A phenylalanine on one of the target's helices lies against both a loop and the first helix of the starting binder, a 66-residue miniprotein. The target is listed as cholera enterotoxin subunit A2, from the Colletotrichum gloeosporioides species complex. All structures and binding effects here come from a model, so experiments might tell a different story.

Target sequence: MLGGFLPKGQASFGLQNPDTSLFNHMKGTRSIGSRDEDGYVSTSSSEAVAATFVYGKPSAFVYKIHVTPNLIDTVGTLGKYSEFDEEGEFAALGGIKFEQIVSWRPLNGRYLGKSIRNKNFDKEKYGLAVNGGVQYQLAGFPPDHEAWGEEPWKSHKPSKRDIGKKPGSVLIF

Starting binder: QDDNDFWASAENAEMTSKALKRRQKIVKALRKEFEKKYGKDQSEEAFLRYVLEQFEKRGYAKRLQQ

Modelled complex:
């Protein structure tokens, strides 16, 4: 709870350059887990969907999160190549900070408790923030994928030169 | 604003797209049933409680284990 939610590539494997391909995030693994190098944390526009993942557990929580620009519309970004339905996953690039969590509520077995406000929610920083929406440059289809030959992705195809030009990016851990 | 609200749980954050799709489909079907029964002007809290009640009644938690 205190560190928020980190992507698996950062939390479990300490990767300096986690995978930022939304296509790879969406595809996942053959198992139920996300990929080890995944650079996204999955969130839902539906409280009910999030709750169904922990329903029945003896001690769990459902977290309400204020949007930030790093929340990317998975379905909108991947378009017809998305396997997600219209409930609209938003994938948090780099994860969720504890200070953008608005509140949580316990879900203990079948008992849904009252919402508990996060006193550390940074209303000044996040109160007017918006989600990132659709970000075609984050689609991250394989180099030979047919999507790169058609709009909207064709105009946003990344090049090798762009990888090393992130402003202010310093790999320090 | 409703557009500012997103949700997560520990299991949700690490699930595959397949597990997400299964839950999304079920919840969407339950939304249609809920609206048919009670109308479209019900609160999201009421819908959430309906979903959890139906998960209990229909045994979805066990059926969705992989």
């Amino acid at each position: 709870m205190l560190g928020g939610f980190l992507p698996k590539g950062q939390a479990s494997f300490g990767l300096q350059n986690p995978d930022t391909s939304l296509f790879n995030h969406m595809k996942g693994t053959r198992s139920i887990g996300s990929r080890d190098e995944d650079g996204y944390v999955s969130t839902s526009s539906s409280e009910a969907v999030a709750a169904t993942f922990v329903y029945g557990k003896p001690s769990a929580f459902v977290y309400k999160i204020h949007v930030t620009p790093n929340l990317i519309d998975t379905v909108g970004t991947l378009g017809k190549y998305s396997e997600f339905d219209e409930e609209g996953e938003f994938a948090a690039l780099g994860g969720i900070k504890f200070e953008q969590i608005v509140s949580w509520r316990p879900l203990n077995g079948r008992y849904l408790g009252k919402s508990i406000r996060n006193k550390n929610f940074d209303k000044e920083k996040y109160g007017l923030a918006v989600n990132g929406g659709v970000q075609y440059q984050l689609a991250g289809f394989p180099p030979d994928h047919e999507a790169w030959g058609e709009e909207p992705w064709k105009s946003h195809k990344p090049s090798k030169r762009d990888i090393g030009k992130k402003p202010g990016s310093v790999l320090i851990f | 604003q409703d557009d500012n609200d997103f949700w997560a749980s520990a299991e949700n954050a690490e699930m595959t797209s397949k597990a997400l799709k299964r839950r999304q489909k079920i919840v969407k079907a339950l939304r249609k049933e809920f609206e048919k029964k009670y109308g479209k002007d019900q609160s999201e809290e009421a819908f959430l409680r309906y979903v959890l009640e139906q998960f209990e009644k229909r045994g979805y938690a066990k059926r969705l284990q992989q």

Each design makes swaps in the parent, the best binder so far. Swapped residues belong to the binder, and the partners they touch belong to the target.

## Design 1

Binder Q24, in the first helix, hydrogen-bonds to the backbone of target D85, while F55, in the second, touches T52 and Y55. What does Q24->M/F55->I do?

Prediction: Computed binding barely moves, and the parent stays. M24 trades the hydrogen bond for contact with V49 and E86, and I55 keeps only Y55. Gains and losses may cancel.

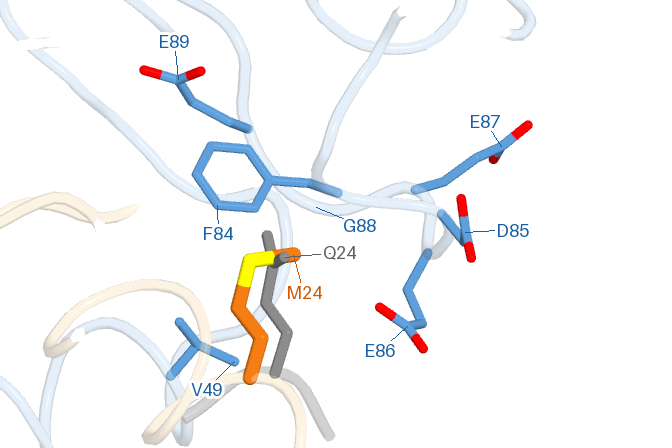
Q24->M near target V49, D85 and E86, with the old side chain gray, the new one orange and target residues blue. These views use one predicted model apiece and draw its polar contacts as dashes; the text follows the consensus of the predictions, so the two can differ.

## Design 2

Binder strand residue F6 sits among target S44, S45, V67, L71 and F90. Loop residue S9 bonds to the A50 backbone, and Q24 to that of D85. How does F6->W/S9->V/Q24->L fare?

Prediction: It is expected to be a weaker binder and is dropped. W6 gains T43 but loses L71, while V9 and L24 make only nonpolar contacts. The lost hydrogen bonds or the larger ring could be responsible.

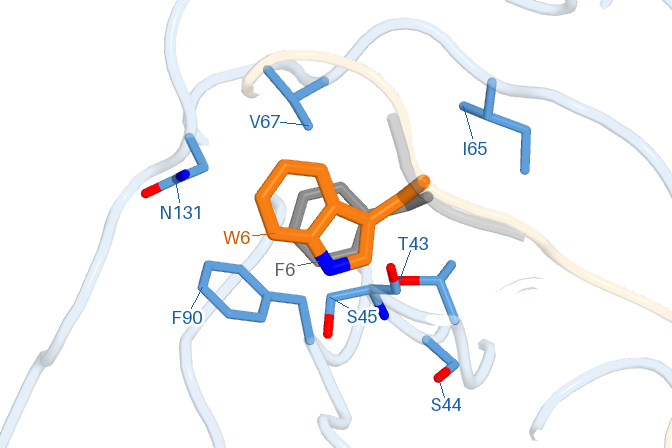
F6->W among target T43, V67 and F90.

## Design 3

Binder F6 occupies that same pocket, and loop residue N12 touches target A50 and F53. What follows from F6->H/N12->L?

Prediction: This design is predicted to bind more tightly and becomes the parent. H6 retains V67, L71 and F90, while L12 extends to S42 and T43. Leucine plausibly suits the nonpolar surface by F53, and histidine a pocket with a polar rim, though their effects cannot be separated.

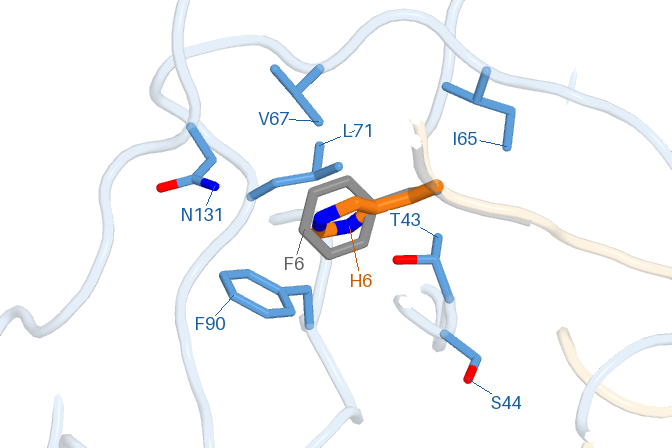
F6->H among target V67, L71 and F90.

## Design 4

Binder L12 spans target S42, T43, A50 and F53, and K21, in the first helix, bonds to the E83 backbone. Does L12->F/K21->Q matter?

Prediction: The calculation sees little difference, so the parent stands. F12 adds S44, and Q21 keeps the backbone bond while touching F84. Both seem to do their predecessors' jobs.

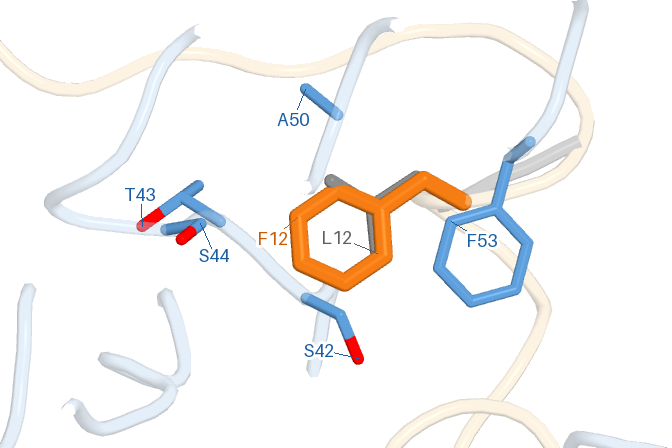
L12->F beside target S42, A50 and F53.

## Design 5

Binder A19, in the first helix, touches target F53, and L52, in the second, meets Y55 and L112. What comes of A19->V/L52->I?

Prediction: Computed binding goes down, and neither swap is kept. V19 adds I32 and I52 adds R110, while binder H6 loses S44. These contacts hardly explain the decline, though beta-branched side chains often suit helices poorly.

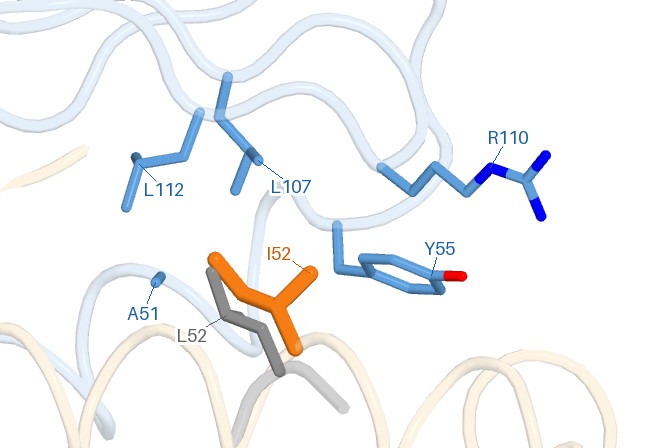
L52->I near target Y55, R110 and L112.

## Design 6

Binder loop residue E11 forms a salt bridge with target K57 and touches F53. L48, in the second helix, rests against E47, A48 and L112. How is E11->K/L48->K received?

Prediction: It is strongly disfavored by the calculation and discarded. K11 faces K57 with a like charge, and K48 turns up beside F13 and D36, away from its old patch. Charging that nonpolar contact may dislodge the helix, with the broken salt bridge adding to the cost.

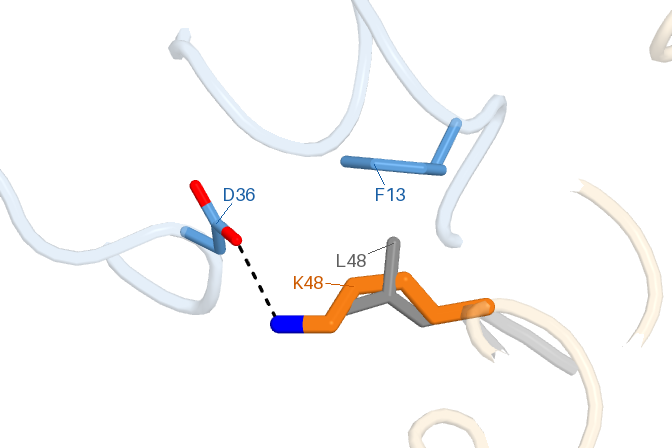
L48->K near target F13 and D36, with the old binder laid onto the new pose.

## Design 7

Binder Q1 has no lasting partner, and loop residue M15 touches target S42 and F53. E56, in the second helix, bonds to Y55 and pairs with R110. What about Q1->N/M15->I/E56->K?

Prediction: The swaps are expected to hurt and are left behind. N1 remains free and I15 keeps the same partners, but K56 puts a positive charge beside R110. That repulsion is the likeliest cause.

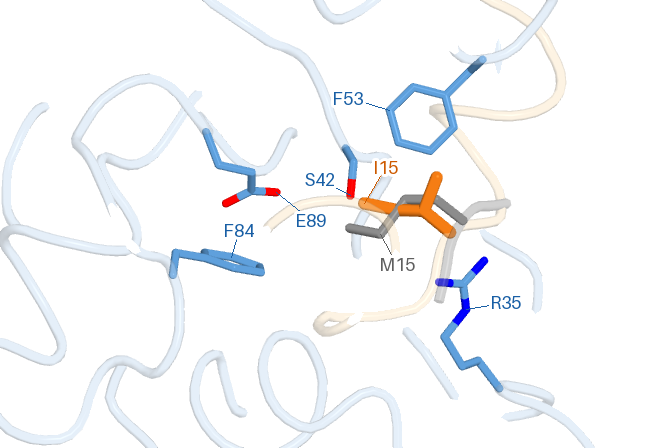
M15->I near target S42 and F53.

## Design 8

Binder L12 covers target S42, T43, A50 and F53, while E45, in the second helix, forms a salt bridge with R105. What is the effect of L12->A/E45->I?

Prediction: The design is predicted to bind more weakly, so the parent remains. A12 reaches only F53, and I45 touches R105 and L112 with no charge to offer. Either loss could matter.

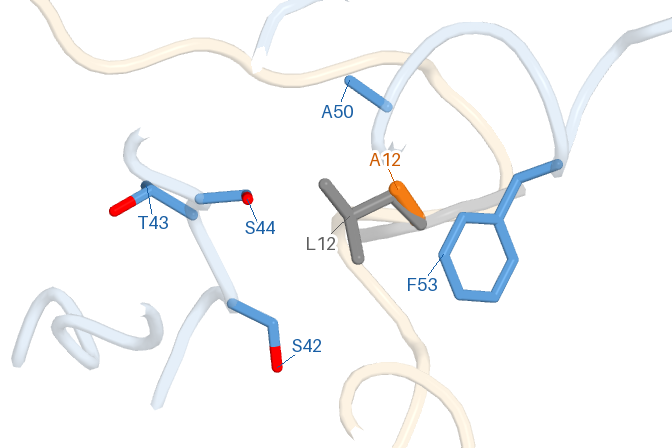
L12->A near target T43, A50 and F53.

## Design 9

Binder L12 lies beside target F53, as does R23 of the first helix, which also touches T52. Where does L12->W/R23->I lead?

Prediction: Computed binding falls, and the pair is rejected. W12 bonds to the S42 backbone but loses T43, I23 adds V49, and binder E11 leaves F53. Tryptophan may be too bulky here, or position 23 may prefer a polar group.

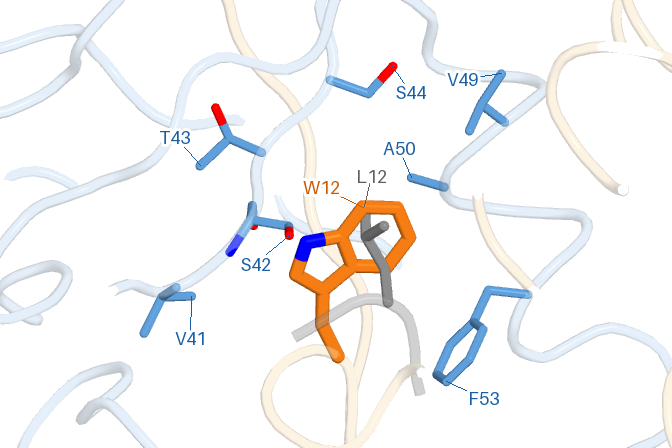
L12->W beside target S42, A50 and F53.

## Design 10

In the binder's strand, D5 pairs with target K64, and W7 lies along S45, S46, E47 and K64. R23 touches T52 and F53. What happens with D5->V/W7->Y/R23->H?

Prediction: The calculation favors this design, which becomes the parent. V5 gives up the salt bridge but touches K64 and I65, Y7 keeps the tryptophan's partners, and H23 gains a hydrogen bond to T52. That bond and valine's affinity for strand geometry may both contribute.

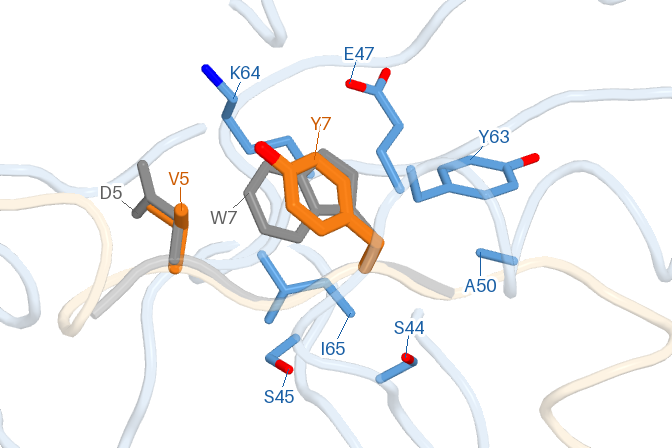
W7->Y and D5->V near target E47, K64 and I65.

## Design 11

Binder H6 fills the pocket by target F90 and bonds to T43, Y7 lies by E47 and K64, and E53, in the second helix, pairs with R110. What does H6->Y/Y7->V/E53->D bring?

Prediction: Computed binding is about level, and the parent stays. D53 keeps the salt bridge, but the strand slips by a residue: Y6 takes over the old Y7 site, and V7 pairs with the Y63 backbone. Preserving those interactions in a new register may explain the tie.

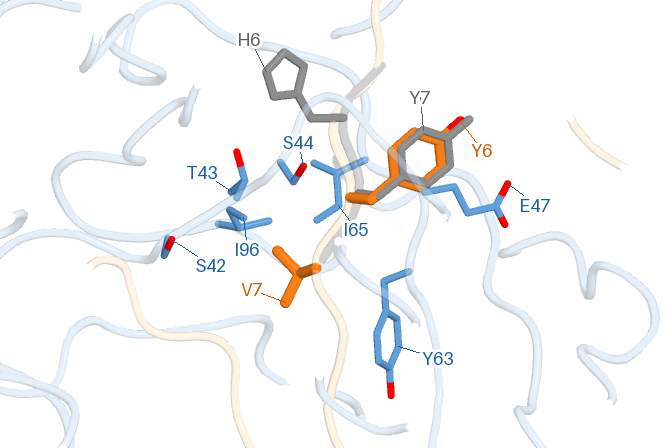
H6->Y and Y7->V near target S44, E47 and Y63.

## Design 12

Binder strand residue A8 touches target F5 and pairs with the Y63 backbone, while L48 meets E47, A48 and L112. How does A8->I/L48->A compare?

Prediction: A weaker binder is expected, and it is set aside. I8 adds packing against Y63, but the alanine at binder position 48 cannot reach L112. Losing that nonpolar contact is a plausible cost.

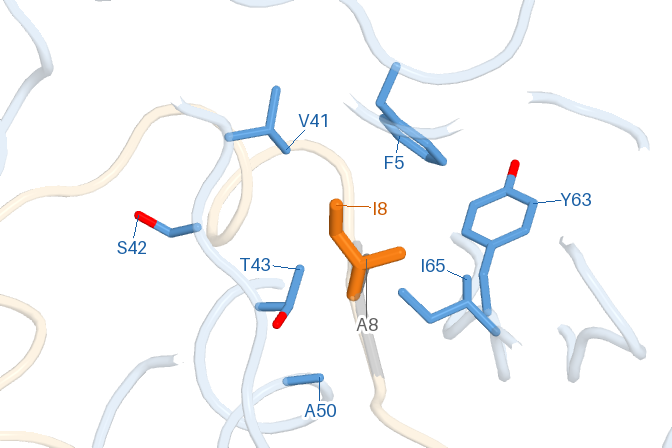
A8->I near target F5, Y63 and I65.

## Design 13

In the binder's first helix, K18 only grazes target M26, and K21 bonds to the E83 backbone. What results from K18->R/K21->A?

Prediction: Computed binding goes up, making this the new parent. R18 forms a salt bridge with E83 and bonds to the K27 backbone, and both new residues touch F84. The binder's loop also gains backbone bonds to S42 and G33. Arginine's broad charged tip probably helps, perhaps given room by A21.

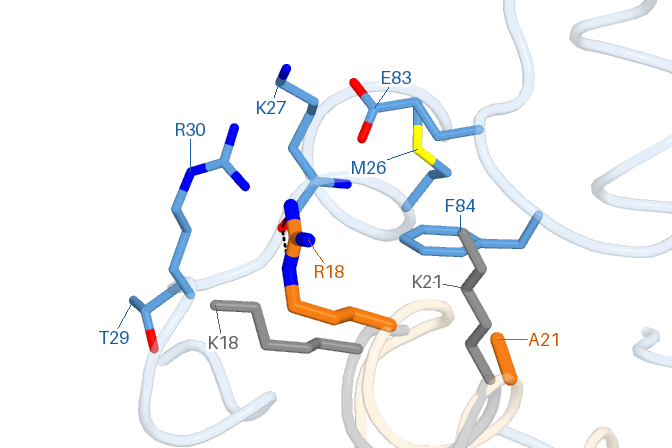
K18->R and K21->A near target K27, E83 and F84.

## Design 14

Binder A8 sits against target F5, and Q24 now touches V49 and bonds to the E87 backbone. Does A8->I/Q24->A change anything?

Prediction: It is expected neither to help nor to hurt much, and is not kept. I8 again reaches Y63, while A24 touches E87 without the hydrogen bond. Both positions seem tolerant, which points toward L48->A as the trouble in design 12.

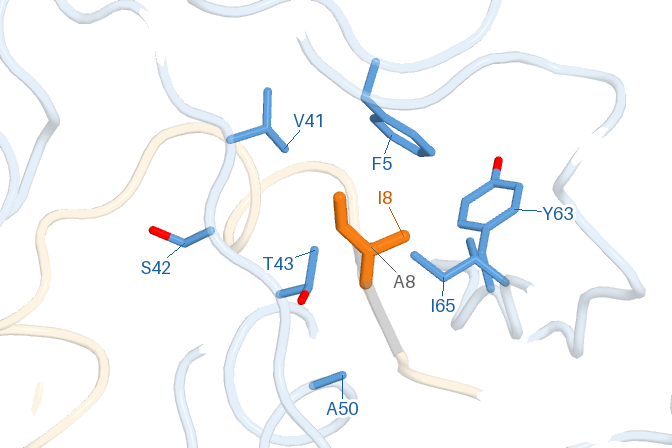
A8->I beside target F5, T43 and Y63.

## Design 15

Binder A8 touches target F5, M15 meets S42 and F53, and L20, in the first helix, lies against F53 and E89. What does A8->I/M15->Q/L20->A yield?

Prediction: The calculation disfavors it, leaving the parent in place. I8 adds Y63 and Q15 keeps methionine's partners, but A20 loses F53. Since I8 appeared in an even result before, reduced nonpolar cover of F53 is the likelier cause.

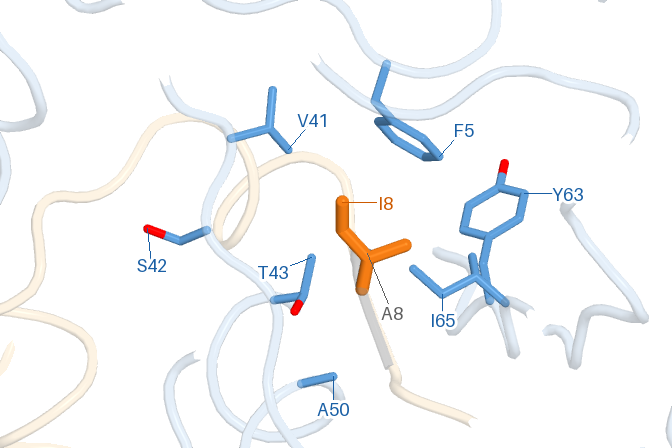
A8->I near target F5, V41 and Y63.

## Design 16

Binder L20 contacts target F53 and E89. In the binder's helices, R22 has no steady partner and F47 only brushes A48. How does L20->A/R22->K/F47->L turn out?

Prediction: It is predicted to bind more weakly and is dropped. A20 scarcely reaches F53, and K22 and L47 make no lasting contact. This again implicates the loss of L20, although F47 may also support the binder's own fold.

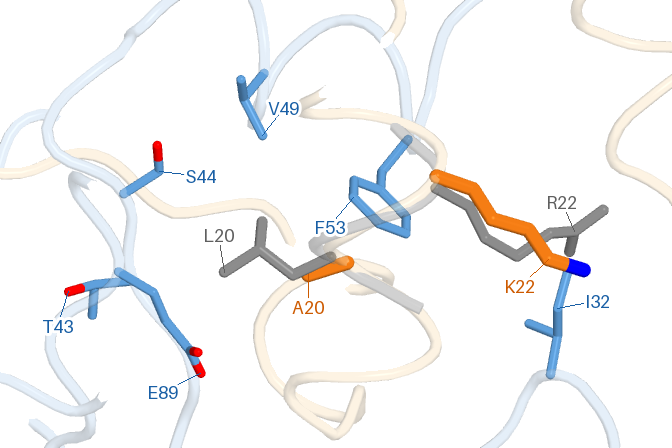
L20->A and R22->K near target I32, F53 and E89.

## Design 17

Binder D3 grazes target V67 and N131, A8 touches F5, and the backbone of loop residue E14 bonds to S34. What is expected of D3->V/A8->W/E14->H?

Prediction: The swaps are expected to hurt, so the parent holds. V3 stays peripheral, W8 adds Y63, I65 and I96, and H14 reaches L6 and K8. The added contacts do not explain the result, though tryptophan may crowd the strand.

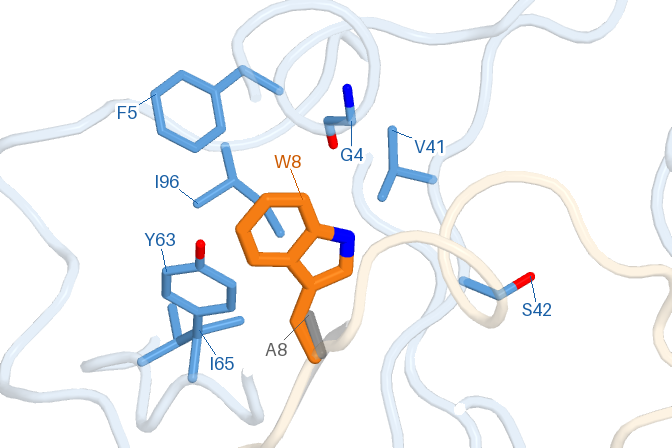
A8->W among target F5, Y63, I65 and I96.

## Design 18

Binder Y7 lies along target S45, S46, E47 and K64, and H23 bonds to T52 beside F53. What follows Y7->E/H23->I?

Prediction: Computed binding drops sharply, and the design is discarded. E7 loses most of the ring's packing and sets a negative charge beside E47, while I23 gains V49 but forfeits the hydrogen bond. Repulsion probably compounds these losses.

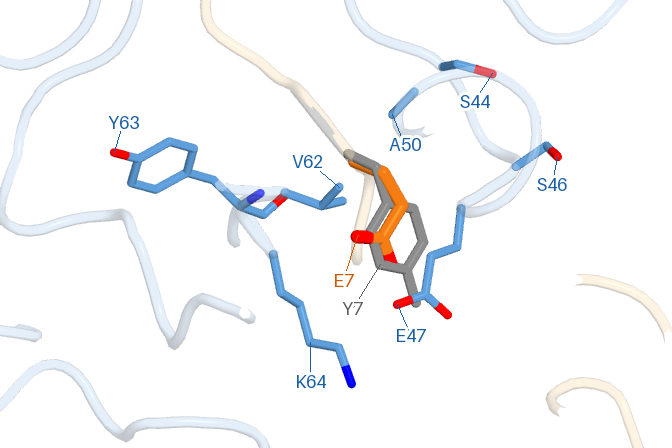
Y7->E near target S46, E47 and K64.

## Design 19

In the binder's loop, A13 touches target F5 and pairs with the S42 backbone, and M15 meets S42 and F53. L52 rests against L107, R110 and L112. How does A13->F/M15->H/L52->E fare?

Prediction: A much weaker binder is expected, and the parent stays. F13 adds V41 but loses the backbone bond, and binder T16 loses its bonds to G33. H15 keeps its partners, while E52 leaves both leucines for Y55, R110 and Y111. A distorted loop and a charge on a nonpolar patch are both plausible causes.

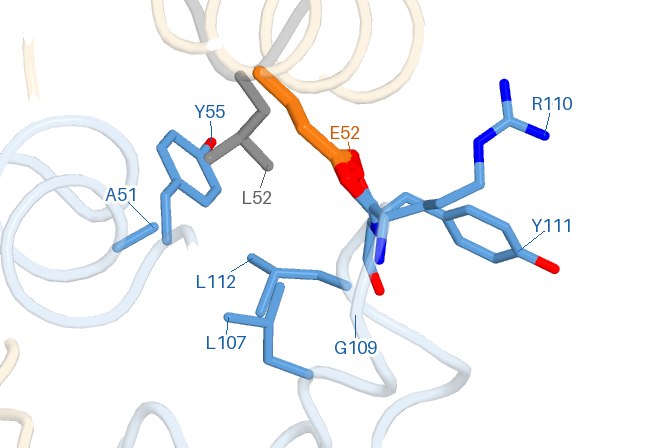
L52->E near target L107, R110 and L112.

## What the target wants

The best binder is design 13, carrying D5->V/F6->H/W7->Y/N12->L/K18->R/K21->A/R23->H. It is predicted to bind far more tightly than the start, with a confidently modelled interface.

Final binder: QDDNVHYASAELAEMTSRALARHQKIVKALRKEFEKKYGKDQSEEAFLRYVLEQFEKRGYAKRLQQ

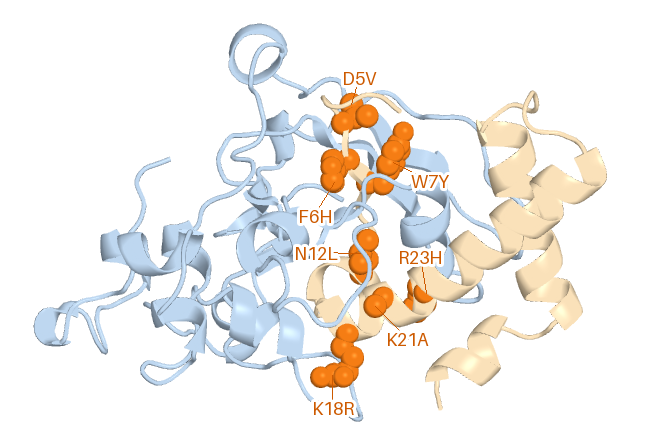
The final complex, with the target pale blue, the binder pale orange and side chains that differ from the start as orange spheres.

Because swaps came in groups, individual preferences are inferences. The predictions favor a binder strand paired with the target's backbone, with histidine at position 6 by L71 and F90 and an aromatic ring beside E47 and K64. Around target F53, they favor leucine or phenylalanine at binder position 12, leucine at 20, and histidine at 23 to bond with T52.

They also favor leucines at binder positions 48 and 52 against target L112, and complementary charges: binder R18 with target E83, E11 with K57, E45 with R105 and E56 with R110. Binder position 24 looks tolerant. The calculation argues against alanine at binder positions 12, 20 or 48, and against tryptophan at 6, 8 or 12. Its steepest losses come with designs that put a charge on the L112 patch or a negative side chain at position 7 beside target E47.